# Side-chain swaps in a nanobody against a HotDog domain protein

The starting design was a 120-residue nanobody, modelled with its three binding loops (CDR1, CDR2 and CDR3) and part of its framework against a HotDog ACOT-type domain-containing protein from Clostridiales bacterium 38-18. All structures and binding effects here are model predictions, and experiments might show something different.

Target sequence: MLKTSRLIKSEDLNHHGTLFAGRMAEWFVEASFGAAAVAVKNPDQIVCLKVHGLEFRRPAKKGDLIELTAQIANHGRTSITVHCDAKSAISHEPYVSGFITFVNVDEMGNKQPHNLEISYETEELKRLNLEAKALK

Starting nanobody: QVQLQESGGGLVQPGGSLRLSCAASGSISSLNVMGWYRQTPGNQRELVATITSGGIIIYADSLKGRFTISRENAENTVYLQMNSLKPEDTAIYYCKYLKFTSDFRFKSYWGQGTQVTVSS

Backbone model:
Amino acid sequence: MLKTSRLIKSEDLNHHGTLFAGRMAEWFVEASFGAAAVAVKNPDQIVCLKVHGLEFRRPAKKGDLIELTAQIANHGRTSITVHCDAKSAISHEPYVSGFITFVNVDEMGNKQPHNLEISYETEELKRLNLEAKALK
Amino acid sequence: QVQLQESGGGLVQPGGSLRLSCAASGSISSLNVMGWYRQTPGNQRELVATITSGGIIIYADSLKGRFTISRENAENTVYLQMNSLKPEDTAIYYCKYLKFTSDFRFKSYWGQGTQVTVSS
């Protein structure tokens, strides 16, 4: 599990005074990438294969403190699927959630086994694992 | 088109300290990873430490505790504080900038390297 925090500033806002969707997407991708890169202990081995969509539930505003939580939810021989969700650090109200699949690669960009040993034993991880396996 | 300017290498006695700096310029992305890799003759470059623009840090397992990576986002600059240096830390240290692209890939840029030599 990887957690990151972001304070919403004026520079992050769109013309409606809410967090720019592109900025949230960047933070979402960064947190998800970080969870995969930490697991394989090398950011060079991780490339994004697919963003399975972002479910935006509510807008974020200037001064909001957002906590992004990223967890590995599934893996194949070369693939790593990460669930990330962004919530208020104060109220815990949800802003966005989604899944991203990464692939472990060699220096030439070819897929290679990551050899991770991950178990999905908590009730939350079991649920996320089932959801991740249903992605296609 | 990212340019990297490294500094801070040199000769140091065993047990000493050095601080490496790397400033990135050009087509900077808000999502990026900066870090340090090192290479000895006849070997592949190995990870030392990386830090994302959001502050996510990865250290090589063998170097944890002696080396500290940090960054200043306003200047797009990454630092490596190296303490308790040993002769086996002698290497060329390369700065790396990993830029996020819109096609869901990262593009890598490397510095020219700075020599760190630990000997009496």

Numbering runs sequentially along each chain, not by an antibody scheme.

The nanobody lay across a largely helical surface. In CDR1, Ser30 hydrogen-bonded to target Glu26, and Leu31 rested on target Val29 and Glu30. In CDR2, Thr52, Ser53 and Gly54 all hydrogen-bonded to target Glu30, while Thr50, Ile56 and Ile58 made packing contacts nearby. CDR3 set Phe100, Phe104 and Phe106 against nonpolar side chains. Target Asp44 was held by nanobody Tyr37 and Lys96, and target Lys41 paired with nanobody Asp61.

Each trial made swaps in the nanobody and was compared with the incumbent, the best design up to that point.

## Trial 1: I56L, I58R and F104Y

With I56L, I58R and F104Y, the nanobody was predicted to bind more weakly. In the incumbent, Ile56 touched target Leu2, Thr4, Glu30 and Gly34, Ile58 lay on target Ala37, Val38, Lys41 and Pro43, and Phe104 met target Cys48 and Val51. The variant could not be placed reliably. Arginine may have suited the mostly nonpolar patch beside Lys41 poorly, but any of the swaps could have been responsible.

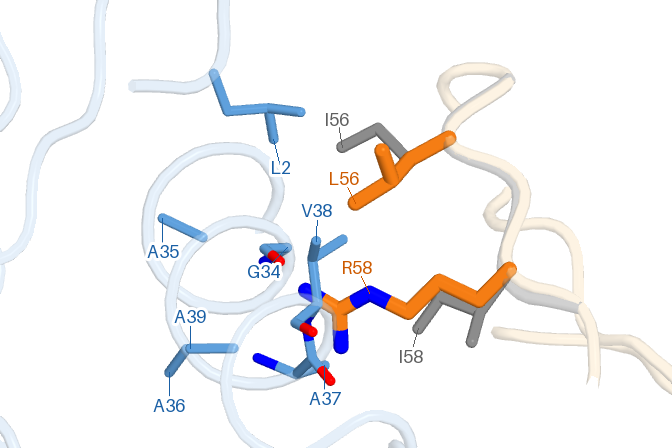
I56L and I58R, laid onto the incumbent's pose near target Leu2, Gly34, Ala37 and Val38, with old side chains gray, new ones orange and target residues blue. Each close-up shows one of several predicted models, with close polar atoms joined by dashes; the text follows the consensus of the predictions, so the two can differ.

## Trial 2: S30E

The predicted effect of S30E was negative. Serine had hydrogen-bonded to target Glu26, and with glutamate the model found no dependable binding position. Repulsion between the two carboxylates was a likely cause.

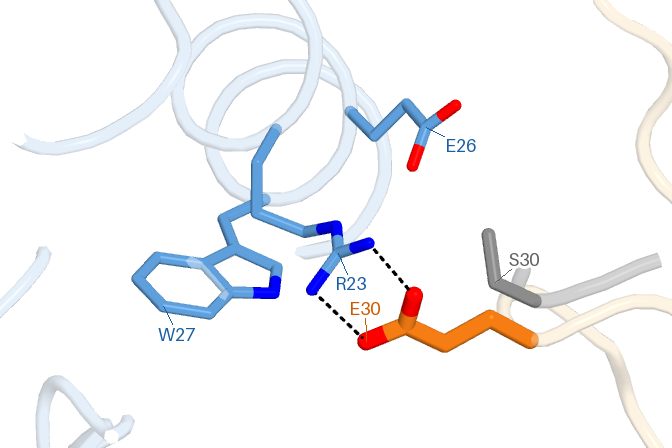
S30E beside target Arg23, Glu26 and Trp27.

## Trial 3: L31R, T52R and G54K

Together, L31R, T52R and G54K were inferior by the score. All three original residues contacted target Glu30: Leu31 by packing, Thr52 by packing and a hydrogen bond, and Gly54 through its backbone. Positive charges might seem natural partners for glutamate, yet the variant's placement was uncertain. Long side chains may have crowded this close-fitting site.

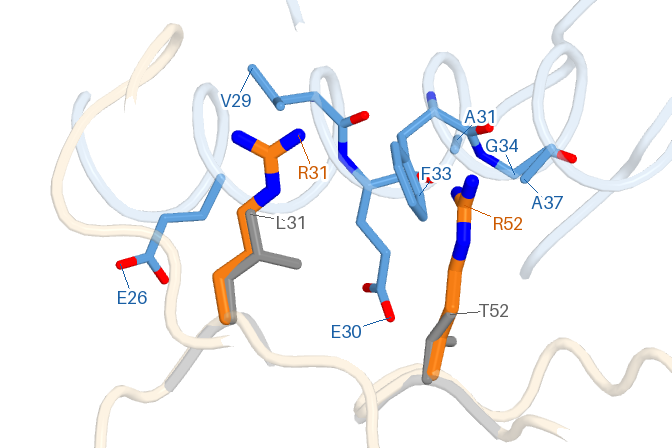
L31R and T52R, laid onto the incumbent's pose near target Val29, Glu30 and Phe33.

## Trial 4: I56S and F104G

Combining I56S with F104G gave weaker predicted binding. Serine offered much less surface than isoleucine to target Leu2, Thr4 and Gly34, and glycine removed the ring that had covered target Cys48 and Val51. No trustworthy complex emerged, plausibly because nonpolar packing had been stripped from both sites.

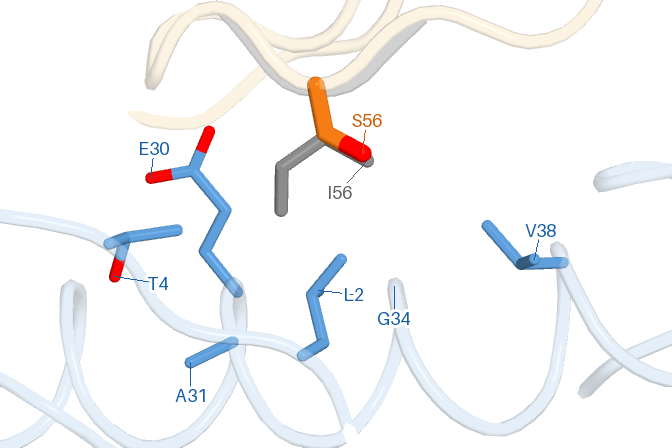
I56S, laid onto the incumbent's pose near target Leu2, Thr4, Glu30 and Gly34.

## Trial 5: F100P and F104W

The pair F100P and F104W had a negative predicted effect. Phe100 had rested on target Val29, and Phe104 on target Cys48 and Val51. The variant's position was too uncertain for its contacts to be read. Proline could have bent CDR3, or tryptophan could have been too bulky.

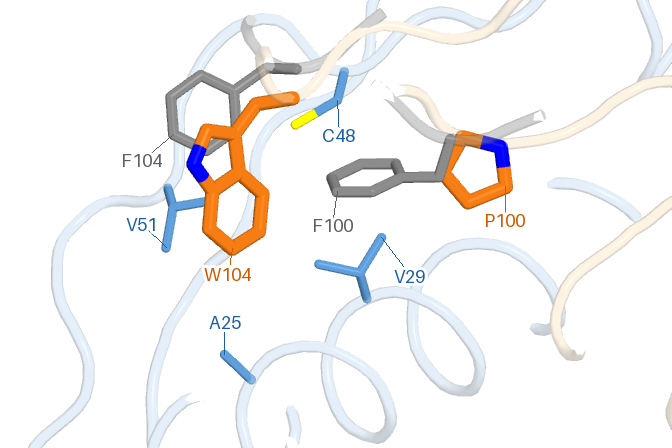
F100P and F104W near target Ala25, Val29, Cys48 and Val51.

## Trial 6: I58V and F104W

The design with I58V and F104W was predicted to bind more weakly. Valine shortened the side chain lying on target Ala37, Val38, Lys41 and Pro43, while tryptophan enlarged the ring beside target Cys48. The model settled on no reliable arrangement. Both variants containing Trp104 had fallen short, but each had carried another swap, so the blame remained uncertain.

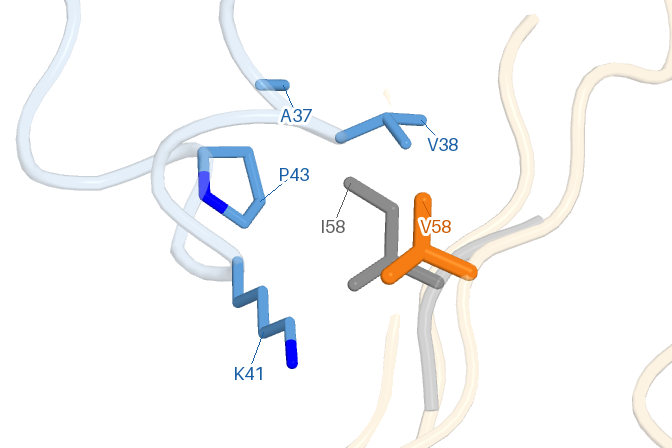
I58V beside target Ala37, Val38, Lys41 and Pro43.

## Trial 7: S30F, I58W and K96Y

S30F, I58W and K96Y made a design that was inferior by the score. The swaps removed the hydroxyl that bonded to target Glu26, put a large ring at the patch around target Val38, and took away the charge that paired with target Asp44. Any of these could explain why the docking became unreliable. The starting design remained the incumbent.

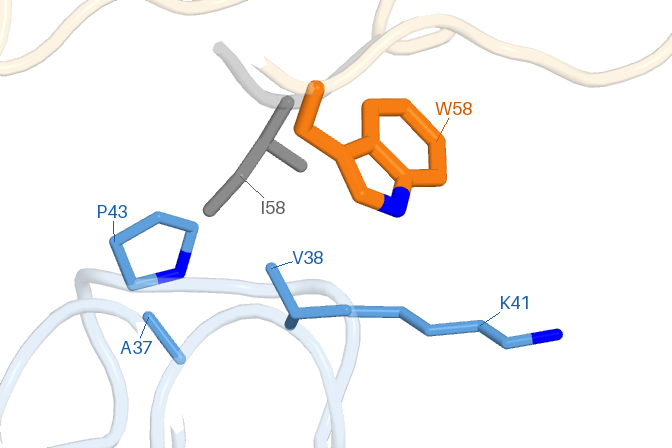
I58W beside target Ala37, Val38, Lys41 and Pro43.

## Trial 8: S30R, I57K and S108G

With S30R, I57K and S108G, the nanobody was predicted to bind more tightly. Where serine had made a hydrogen bond, Arg30 formed a salt bridge with target Glu26. It packed against that residue and target Arg23, despite the latter's like charge. Positions 57 and 108 made no lasting target contact before or after.

Elsewhere, nanobody Tyr37 gained a hydrogen bond to target Asn42, while Ser53 lost its backbone bond to target Glu30 and Phe104 left target Val51. The salt bridge was a plausible source of the gain, consistent with the result for S30E, although S30R was never tested alone. All three swaps were carried forward.

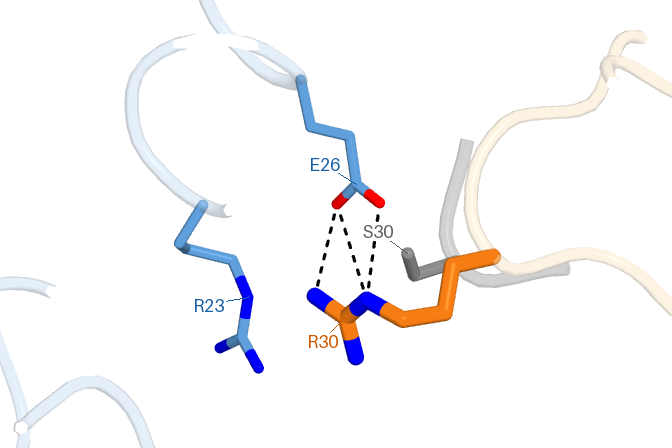
S30R beside target Arg23 and Glu26.

## Trial 9: T50Y

T50Y had a negative predicted effect. Tyrosine packed on target Pro43, as threonine had. Nanobody Ser53 even gained a hydrogen bond to target Glu30, and Arg105 gained contact with target Val47. These contacts did not explain the decline, and Thr50 stayed.

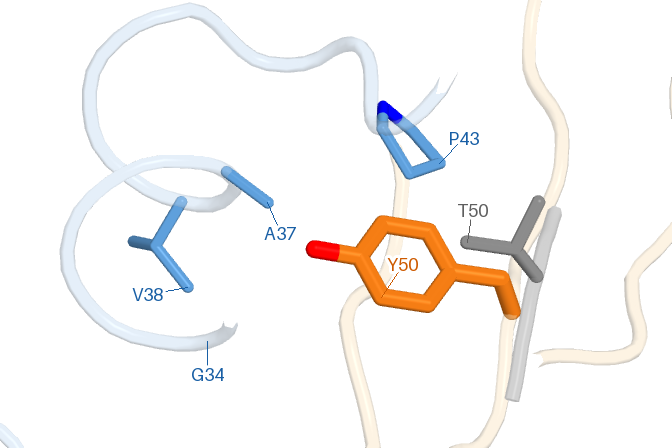
T50Y near target Gly34, Ala37, Val38 and Pro43.

## Trial 10: I28V and L31V

The design carrying I28V and L31V was superior by the score. Neither residue at position 28 touched the target consistently. Leu31 had packed on target Val29 and Glu30, whereas Val31 packed on Glu26 and Glu30. Nanobody Ser53 gained hydrogen bonds to target Arg6 and, through both side chain and backbone, to Glu30.

In exchange, Arg30 stopped packing on target Glu26, Ile56 left target Glu30, and Tyr37 lost its bond to target Asn42. Smaller CDR1 side chains may have let CDR2 settle more favorably. Both swaps entered the incumbent.

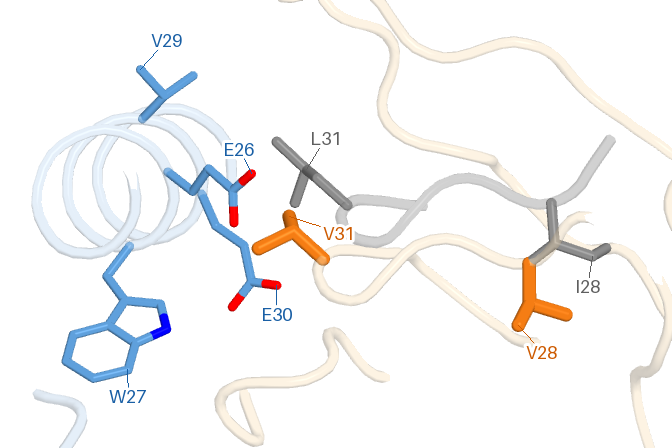
I28V and L31V near target Glu26, Trp27, Val29 and Glu30.

## Trial 11: L98F

L98F gave tighter predicted binding. In CDR3, leucine had touched only target Pro43, while phenylalanine covered Pro43 and Asp44. Nanobody Tyr37 also gained packing on Asp44, and Arg105 formed a hydrogen bond to the backbone of target Cys48. Aromatic rings pack well against proline, and the broader side chain probably filled this space better. The swap was kept.

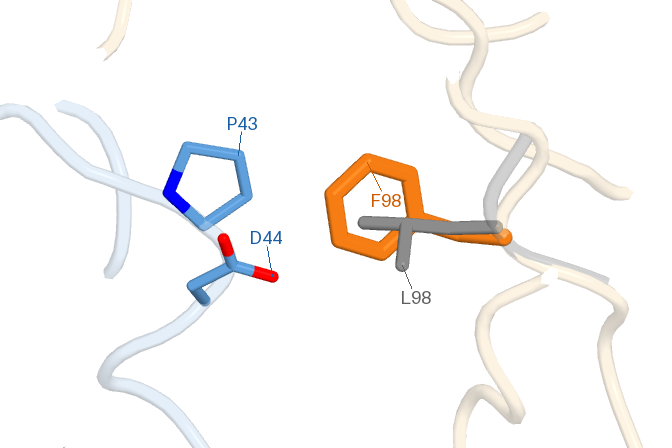
L98F beside target Pro43 and Asp44.

## Trial 12: T50D

The predicted effect of T50D was strongly negative. Threonine had packed on target Pro43, and the aspartate variant could not be positioned with any certainty. A carboxylate is costly to bury against proline, and target Asp44 nearby may have added repulsion. Since tyrosine had also been unfavorable, the site seemed sensitive to shape as well as charge.

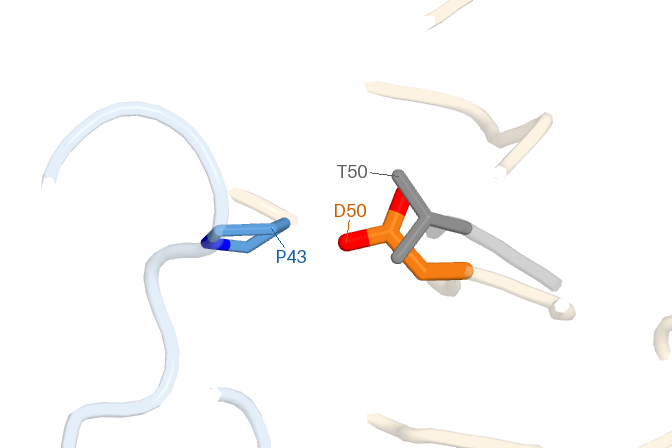
T50D beside target Pro43.

## Trial 13: T50N, T52E and F98W

With T50N, T52E and F98W, the nanobody was predicted to bind much more weakly. Thr50 and Phe98 had shared target Pro43, and Thr52 had lain against target Glu30. The variant yielded no credible complex. Glu52 could have repelled Glu30, while a polar amide and a larger ring could have disturbed the packing on Pro43. The trial did not separate these possibilities.

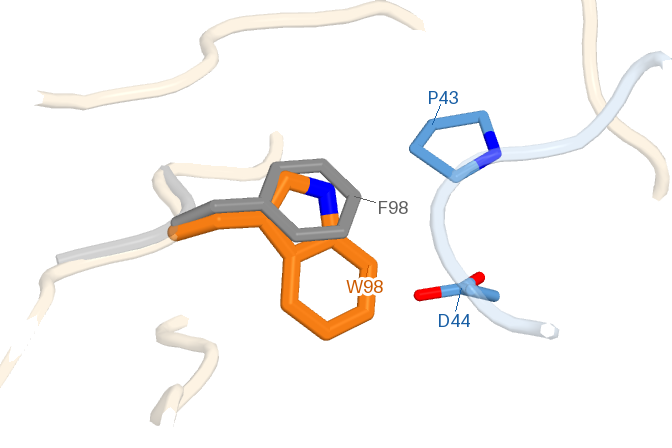
F98W, laid onto the incumbent's pose beside target Pro43 and Asp44.

## Trial 14: R105I

R105I was inferior by the score. Arginine had packed on target Val47 and hydrogen-bonded to the backbone of Cys48, whereas isoleucine only grazed Cys48. Nanobody Ile58 gained contact with target Pro43, but Tyr37 lost its bond to target Asp44 and Ile56 left target Gly34. This target strand appeared to favor arginine's reach and hydrogen bonding, so Arg105 stayed.

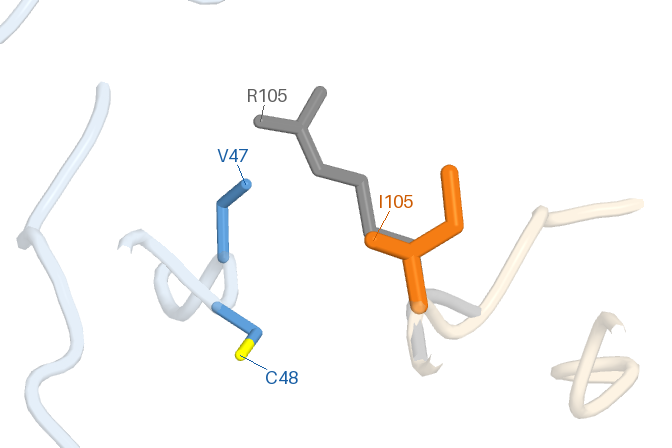
R105I beside target Val47 and Cys48.

## Trial 15: T52K

T52K led to far weaker predicted binding. Threonine had sat against target Glu30, and although lysine offered the opposite charge to that glutamate, the model lost any firm placement. Arginine and glutamate at position 52 had also appeared in weaker-scoring combinations. Too little room for a long side chain, whatever its charge, would fit all three results.

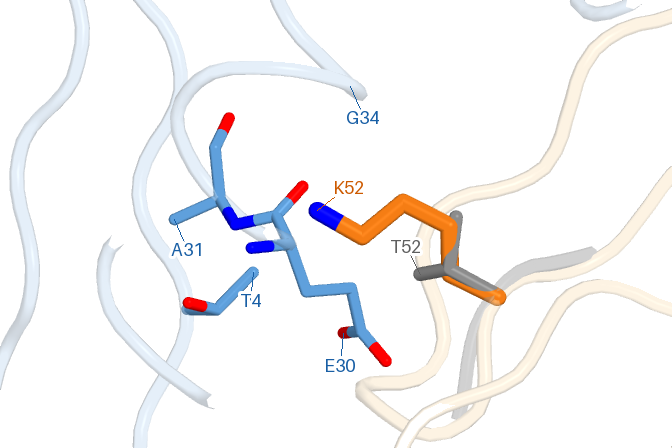
T52K, laid onto the incumbent's pose near target Thr4, Glu30, Ala31 and Gly34.

## Trial 16: F100L

The predicted effect of F100L was positive. In the incumbent, Phe100 touched target Glu26 and Val29. Leucine kept only the Glu26 contact, while nanobody Arg30 gained packing on target Glu11. The smaller side chain may have allowed the neighboring loops to adjust, though the contacts did not fully explain the gain. Leu100 was carried forward.

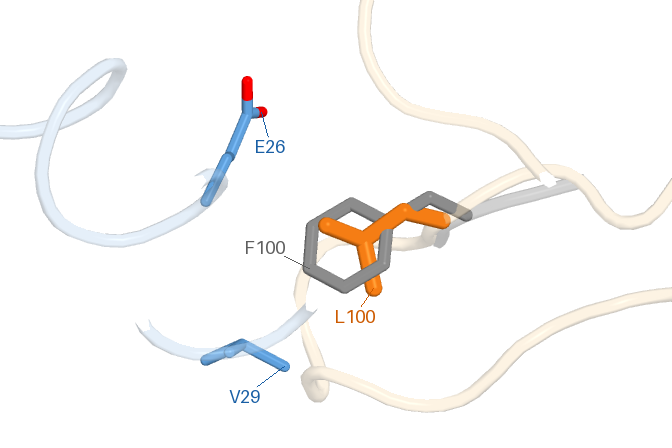
F100L beside target Glu26 and Val29.

## Trial 17: T50I, L100W and F106W

The combination of T50I, L100W and F106W was far inferior by the score. Thr50 had packed on target Pro43, Leu100 on target Glu26, and Phe106 on target Phe33. Every swap added bulk, and the resulting complex was too uncertain to interpret. Crowding was a reasonable explanation, but it could not be assigned to one position.

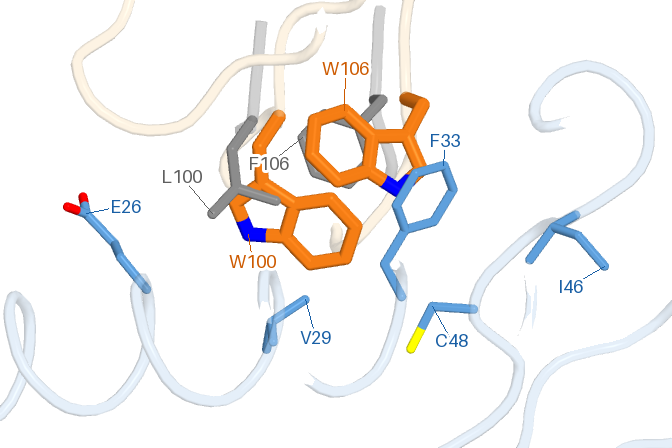
L100W and F106W near target Glu26, Val29, Phe33 and Cys48.

## The resulting design

The best design overall came from trial 16 and carried I28V, S30R, L31V, I57K, L98F, F100L and S108G. It was predicted to bind much more tightly than the start, and its interface was modelled with confidence.

Final nanobody: QVQLQESGGGLVQPGGSLRLSCAASGSVSRVNVMGWYRQTPGNQRELVATITSGGIKIYADSLKGRFTISRENAENTVYLQMNSLKPEDTAIYYCKYFKLTSDFRFKGYWGQGTQVTVSS

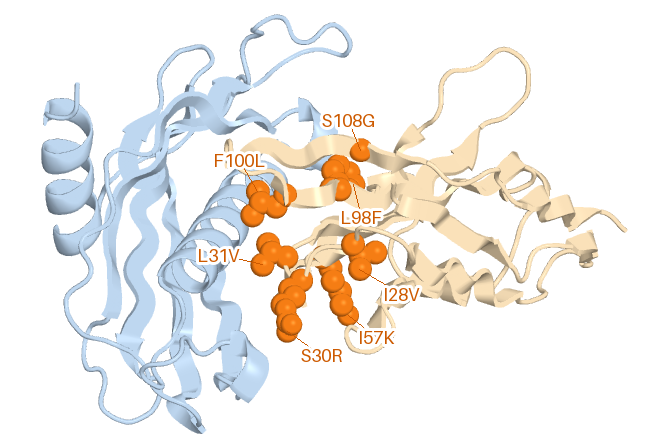
The whole final complex, with the target pale blue, the nanobody pale orange and the side chains that differ from the start as orange spheres.

## What this target wants from a binder

The predictions favored compact residues around target Glu30. Nanobody Val31 packed on it, while Thr52, Ser53 and the Gly54 backbone supplied hydrogen bonds, with Ser53 also reaching target Arg6. Positive charge was accommodated at position 30, where arginine in the final model formed a salt bridge with target Glu11 in place of Glu26. Nanobody Lys96 and Tyr37 held target Asp44, Asp61 paired with target Lys41, and Arg105 bonded to the backbone of target Cys48.

For packing, the predictions favored Thr50 and Phe98 against target Pro43, and Leu100 against target Glu26. Ile56 remained on target Leu2, Thr4 and Gly34, and Ile58 on Ala37, Val38 and Lys41. Phe104 covered target Val29, Cys48 and Val51, while Phe106 met target Phe33. These last four nanobody positions were changed only in combinations, so their individual preferences were less certain.

The predictions argued against acidic residues at positions 30 and 50, tyrosine at 50, long charged side chains at 52, and isoleucine in place of Arg105. Every combination that introduced tryptophan also scored worse. Overall, they favored added charge or bulk only where the side chain appeared to have room for it.